# Engineering a nanobody against a CdiI immunity protein

The target was a CdiI immunity protein domain-containing protein from Burkholderiaceae.

Target sequence: MISQSHYPNLDSLIRGYFNEDFDLWGNTVAEVLCCFKEENDPVIHTLVATEIERFKRNHSANLDKSFEKIYGLYVDPEPWGHSTVSFLEELKRLLRE

Starting nanobody sequence, numbered sequentially rather than by an antibody scheme: EVQLVESGGGVVQPGRSLRLSCAASGFTLSTFVMSWVRQAPGKGLEWIGDIIGPGYVSYNPSLKSLVTISRDDSTNTLYLQMNSLRAEDTAIYYCAKHDVTSDTYDELWGKGTLVTVSS

All structures and binding effects were computed rather than measured, so experiments might disagree.

## Mutant 1

Together, the binder changes p.Ile52Thr, p.Tyr56Arg and p.Tyr105Thr were predicted to be strongly unfavorable. In CDR2, Ile52 had rested against target Val43, Thr46 and Leu47, while Tyr56 had touched target Val43 and Ile44 and hydrogen-bonded to Asp41. Tyr105 in CDR3 had met target Glu53. The mutant could not be placed reliably. Polar side chains may have suited the largely hydrophobic patch poorly, but no single change could be blamed. The starting design remained the baseline.

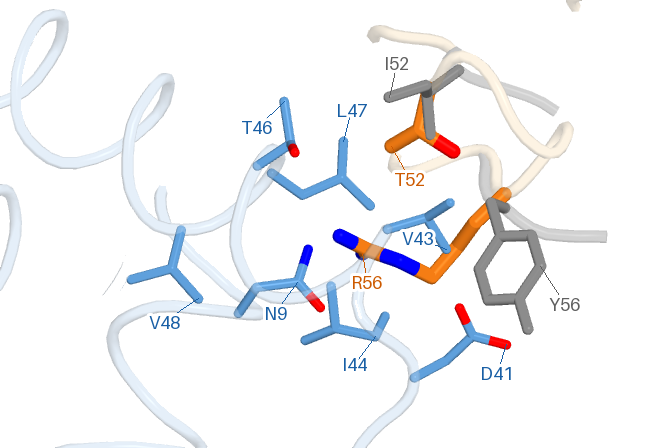
Changes p.Tyr56Arg and p.Ile52Thr are overlaid on the earlier pose, with old side chains gray, new ones orange and target residues, including Asp41, Val43, Ile44 and Leu47, blue. The close-ups each come from a single predicted structure, whose polar contacts are dashed; the description keeps to bonds found in a majority of the models.

## Mutant 2

As a result of p.Thr101Ser, predicted affinity increased. This CDR3 change removed a methyl group and kept the hydroxyl. Both residues only grazed target Arg96, so the contacts did not explain the gain. Ser101 entered the baseline.

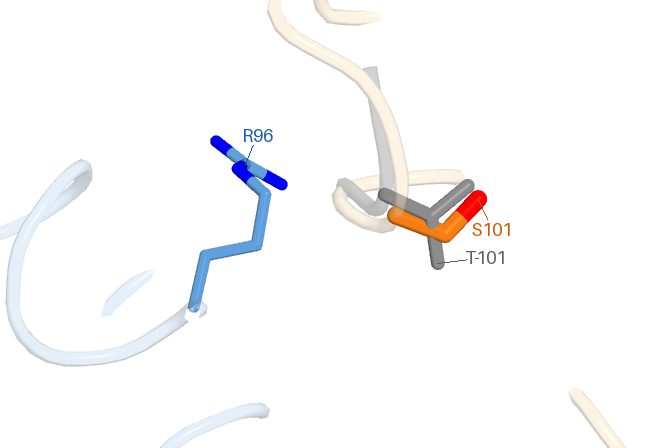
Change p.Thr101Ser is shown beside target Arg96.

## Mutant 3

The model flagged p.Pro54Lys as probably tighter-binding than the baseline. Neither residue at this CDR2 position held a lasting target contact. Elsewhere, binder Asp50, Asn60 and Val100 gained packing against target Leu47, Ser5 and Thr50, respectively. Binder Val33 and Asn60 lost packing against target Thr46 and His6, and Tyr56 lost its hydrogen bond to target Asp41. Replacing the rigid proline may have let the loop settle differently. Lys54 was carried forward.

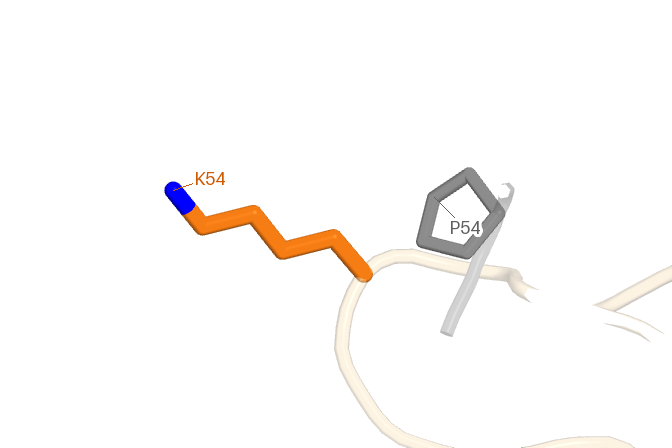
Change p.Pro54Lys is shown with the old binder overlaid on the new pose and no target residue near enough to draw.

## Mutant 4

For binding to the target, p.Asp50Asn was computed to be highly unfavorable. Asp50 in CDR2 had touched target Leu47 and formed a salt bridge with Arg54, despite the target's nearby Glu51. Asparagine is similar in size but neutral, and it yielded no dependable complex. The salt bridge therefore seemed to outweigh any repulsion, and Asp50 stayed.

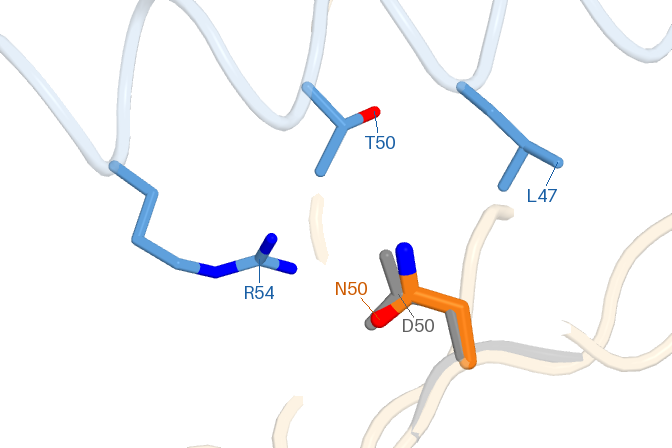
Change p.Asp50Asn is overlaid on the earlier pose near target Leu47, Thr50 and Arg54.

## Mutant 5

With p.Ser102Arg, modelled affinity held about level. Ser102 in CDR3 had only brushed target Arg96. Arginine reached target Arg93 and Arg96, bringing its charge close to the like charge of Arg93. Binder Val100 gained a backbone hydrogen bond to Arg96, while binder Asp103 lost its salt bridge there. These effects may have cancelled, and the change was not kept.

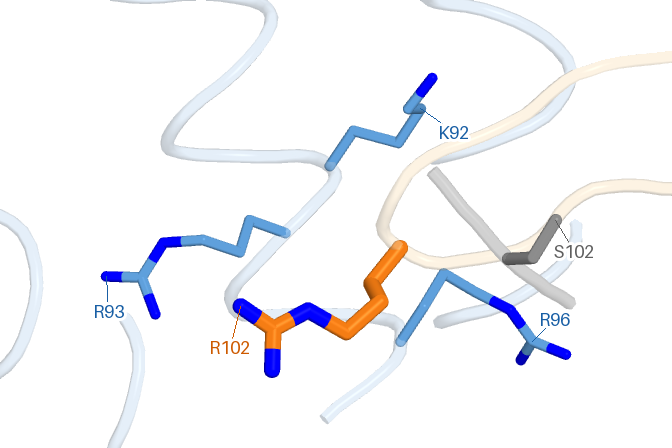
Change p.Ser102Arg is shown in the new pose near target Lys92, Arg93 and Arg96.

## Mutant 6

Predicted binding with p.Ile52Phe was probably indistinguishable from the baseline. The ring met the same target residues as isoleucine: Val43, Thr46 and Leu47. The packing gained in mutant 3 by binder Asp50, Asn60 and Val100 disappeared. The patch apparently accepted a larger hydrophobic group without rewarding it, and Ile52 remained.

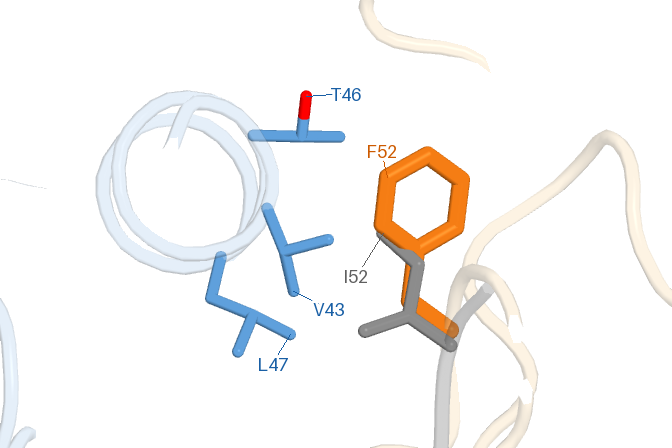
Change p.Ile52Phe is shown against target Val43, Thr46 and Leu47.

## Mutant 7

The prediction for p.Ile52Arg, p.Tyr56Leu and p.Ser101Asp was very unfavorable. Binder Ile52 and Tyr56 had together covered target Val43, Ile44, Thr46 and Leu47, while Ser101 had skimmed target Arg96. No credible binding arrangement emerged. Burying arginine's charge among nonpolar groups was a plausible cause, although it was not tested separately. The baseline stood.

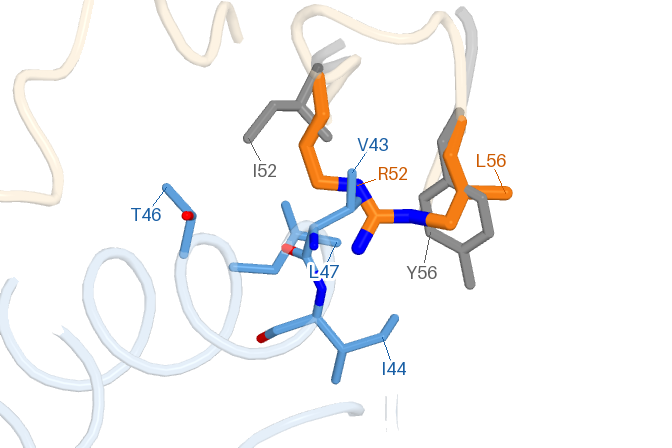
Changes p.Ile52Arg and p.Tyr56Leu are overlaid on the earlier pose near target Val43, Ile44, Thr46 and Leu47.

## Mutant 8

As a result of p.Ser58Thr, expected affinity decreased. Ser58 in CDR2 had hydrogen-bonded to target Asn9, whereas threonine leaned on target Pro8. Binder Val33 regained target Thr46, but binder Ile52 and Asn60 lost packing with target Val43 and Ser5. The added methyl may have kept the hydroxyl from its partner. Ser58 was retained.

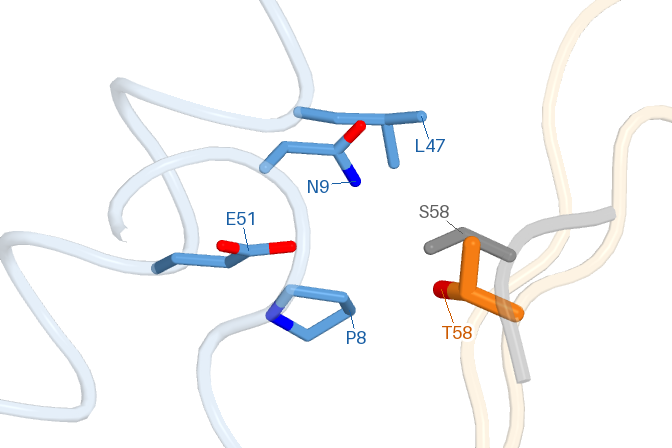
Change p.Ser58Thr is shown among target Pro8, Asn9, Leu47 and Glu51.

## Mutant 9

The combination of p.Ser58Thr, p.His98Asp and p.Tyr105Asp was flagged as probably far looser than the baseline in modelled binding. Binder Ser58 had bonded to target Asn9, and His98 and Tyr105 in CDR3 had lain against target Thr50 and Glu53. The mutant's placement was too uncertain to assign contacts. New carboxylates near Glu53 may have compounded the cost of threonine. None of the changes was kept.

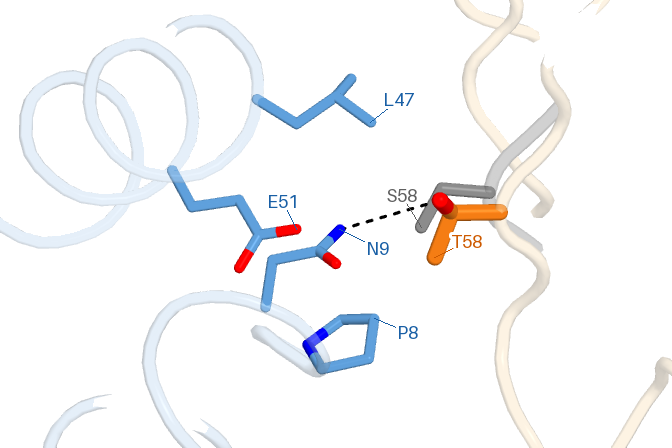
Change p.Ser58Thr from this combination is shown with target Pro8, Asn9, Leu47 and Glu51.

## Mutant 10

Against the target, p.Ser102Lys had essentially no predicted effect. Unlike serine, lysine lay along target Arg93 and Arg96. Binder Val100 gained contact with target Lys92 and a backbone hydrogen bond to Arg96, but binder Asp103 again lost its salt bridge. As with arginine, a long cation seemed merely to trade interactions. The baseline was unchanged.

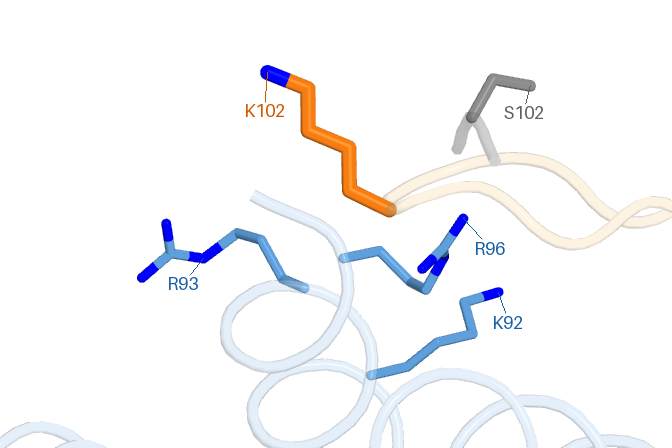
Change p.Ser102Lys is shown in the new pose beside target Lys92, Arg93 and Arg96.

## Mutant 11

After p.Tyr56Phe, p.Ser102Arg and p.Asp103Glu, computed affinity stayed about the same. Binder Phe56 kept target Ile44 and Leu47 but lost Val43, and Arg102 sat against the like-charged target Arg93. Binder Glu103 only grazed target Lys92, without aspartate's salt bridge to Arg96. A new backbone hydrogen bond between binder Val100 and target Arg96 may have compensated. The set was not adopted.

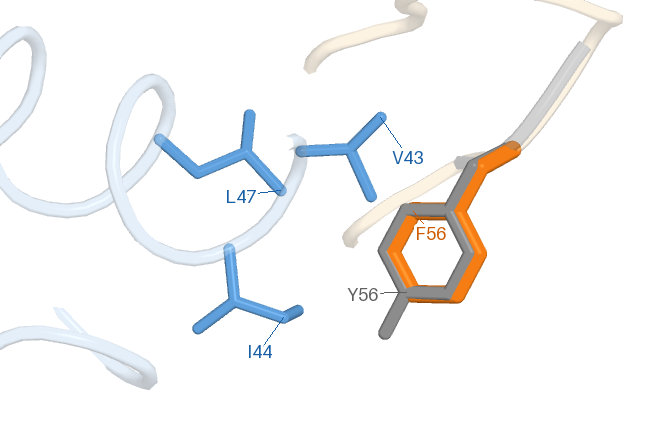
Change p.Tyr56Phe is shown with target Val43, Ile44 and Leu47.

## Mutant 12

The model marked p.Ser101Pro as probably looser-binding than the baseline. Proline, like serine, made only glancing contact with target Arg96. However, neighboring Val100 shifted from target Ala49 and Thr50 to Thr46, and binder Val33 also lost Thr50. Proline's restricted backbone may have distorted CDR3, and Ser101 stayed.

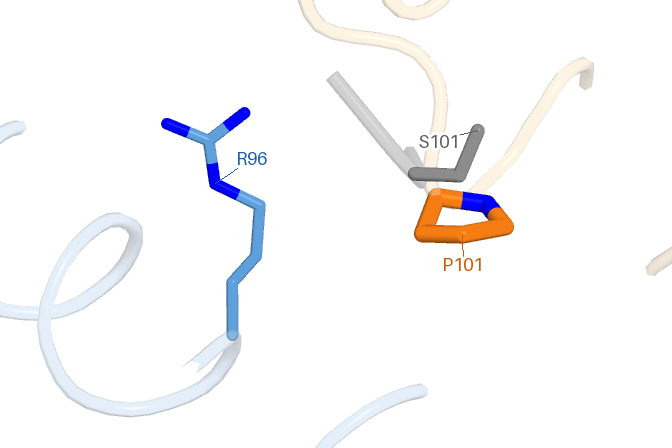
Change p.Ser101Pro is shown near target Arg96.

## Mutant 13

Combining p.Asp50Asn, p.Ser58Gly and p.Val100Thr was predicted to be severely unfavorable. The original residues had supplied, respectively, the salt bridge to target Arg54, the hydrogen bond to Asn9 and packing against Ala49 and Thr50. No trustworthy complex was obtained. Because p.Asp50Asn alone had behaved similarly, little could be learned about its companions. The baseline was kept.

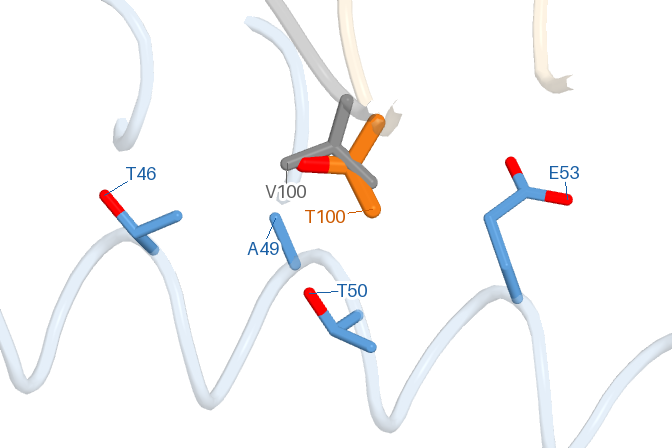
Change p.Val100Thr is overlaid on the earlier pose near target Thr46, Ala49, Thr50 and Glu53.

## Mutant 14

As a result of p.Tyr56Phe, p.Ser102Arg and p.Thr104Glu, predicted affinity rose. Binder Phe56 covered target Val43, Ile44 and Leu47 as tyrosine had, and Arg102, like serine, scarcely reached target Arg96. Neither residue at CDR3 position 104 engaged the target consistently, and binder Val100 lost contact with target Thr50. The contacts left the gain unexplained, and no change could be credited alone. All three entered the baseline.

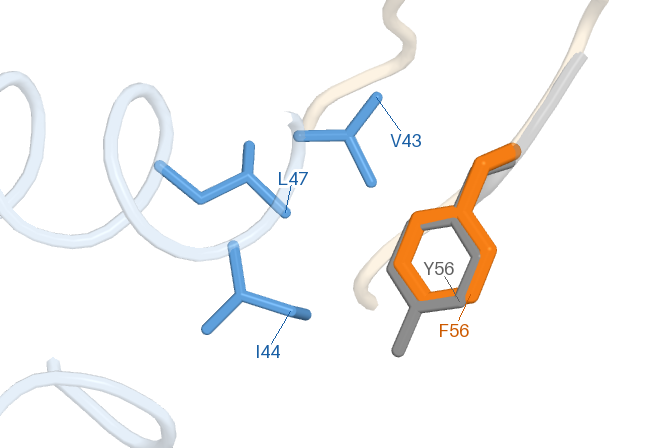
Change p.Tyr56Phe from this combination is shown beside target Val43, Ile44 and Leu47.

## Mutant 15

The reversion p.Arg102Ser was probably indistinguishable from the baseline in predicted binding. Serine made a backbone hydrogen bond to target Arg96, which arginine had only brushed. This suggested that the preceding gain came from binder Phe56, Glu104 or both. The baseline kept Arg102.

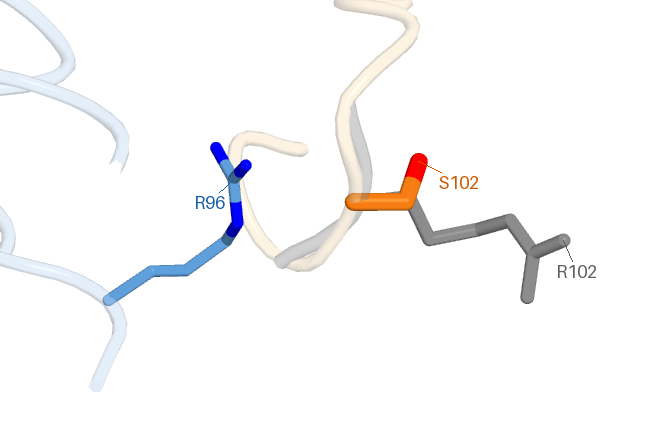
Change p.Arg102Ser is shown beside target Arg96.

## Mutant 16

The computed effect of p.Glu107Asp on binding was unfavorable. Both acids at this CDR3 position formed a salt bridge with target Arg57. Binder Arg102 gained a backbone hydrogen bond to target Arg96, but Val33 in CDR1 lost target Thr50. Maintaining the bridge with a shorter side chain may have pulled the binder out of position. Glu107 remained.

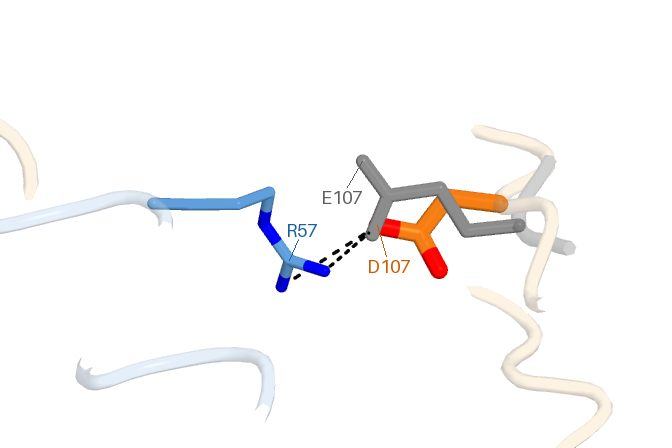
Change p.Glu107Asp is shown with target Arg57.

## Mutant 17

With p.Tyr105Asn, modelled affinity fell. Tyrosine had lain against target Glu53, whereas asparagine found no stable partner. Target Thr50 gained contact with binder Val100 but lost binder Val33. The small amide probably lacked the ring's reach and broad packing surface, and Tyr105 was retained.

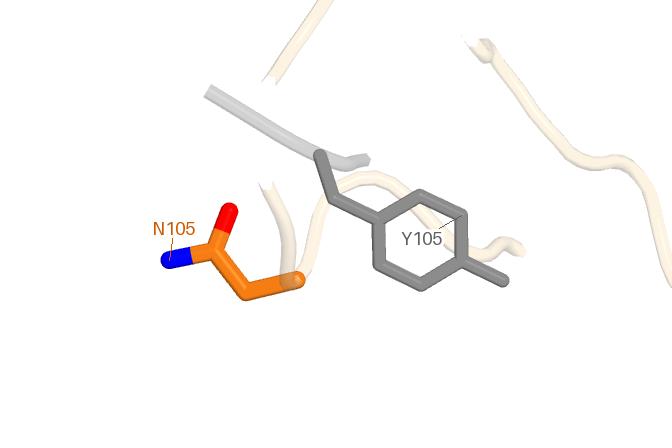
Change p.Tyr105Asn is shown with the old binder overlaid on the new pose and no target residue within drawing range.

## Mutant 18

The model flagged p.Ser58Ile as probably binding much more loosely than the baseline. Isoleucine exchanged the hydrogen bond to target Asn9 for packing against Pro8 and Leu47, and binder Asn60 lost its packing with target Ser5. As with threonine, a branched side chain seemed a poor substitute for a small, well-placed hydrogen-bonding group. Ser58 stayed.

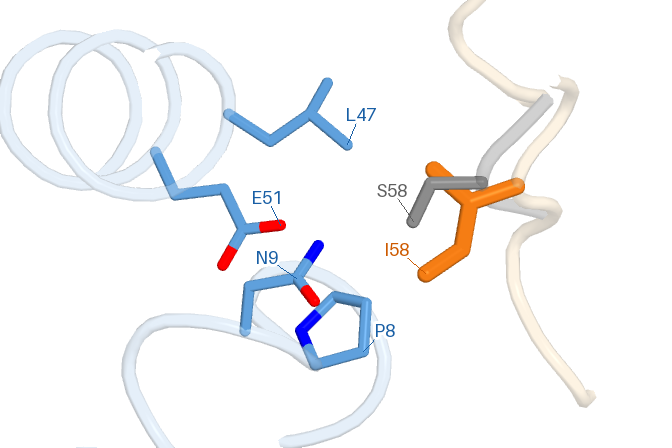
Change p.Ser58Ile is shown among target Pro8, Asn9, Leu47 and Glu51.

## The resulting design

The best design was mutant 14, which carried p.Pro54Lys, p.Tyr56Phe, p.Thr101Ser, p.Ser102Arg and p.Thr104Glu. It was predicted to bind far better than the starting nanobody, with moderate confidence in the modelled interface.

Final sequence: EVQLVESGGGVVQPGRSLRLSCAASGFTLSTFVMSWVRQAPGKGLEWIGDIIGKGFVSYNPSLKSLVTISRDDSTNTLYLQMNSLRAEDTAIYYCAKHDVSRDEYDELWGKGTLVTVSS

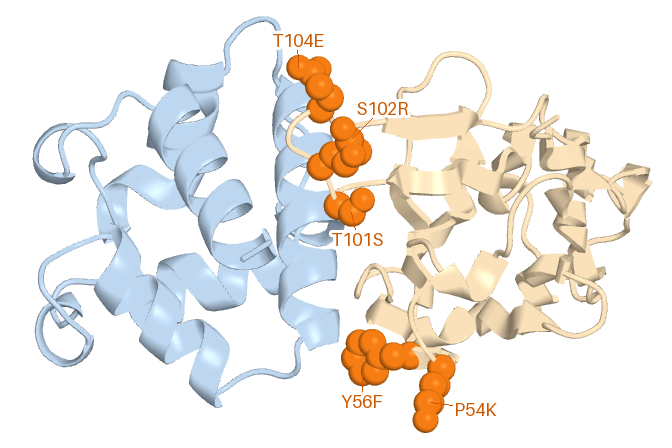
The whole final complex is shown with the target pale blue, the binder pale orange and side chains that differ from the start as orange spheres.

## What the target wanted from a binder

The predictions favored hydrophobic side chains at binder positions 52 and 56, covering target Val43, Ile44, Thr46 and Leu47. Isoleucine or phenylalanine served at 52, and tyrosine or phenylalanine at 56. Around this patch, single changes supported negatively charged Asp50 for target Arg54, small polar Ser58 for target Asn9, aromatic Tyr105 for target Glu53 and the longer acid Glu107 for target Arg57.

Binder Val33, His98 and Val100 covered target Ala49 and Thr50, while framework Trp47, Asn60 and Pro61 met the target's N-terminal region, although none was tested alone. Binder Asp103 bridged to target Arg96, an interaction that appeared exchangeable. Binder Lys54 and Ser101 were favored despite little or no direct contact, and position 102 accepted serine, arginine or lysine.

The predictions disfavored neutralizing binder Asp50, branching at 58, proline at 101, a small amide at 105 and shortening Glu107. Polar or charged residues at 52, arginine at 56 and acids at 98 and 105 also looked risky, but that evidence came only from combined changes.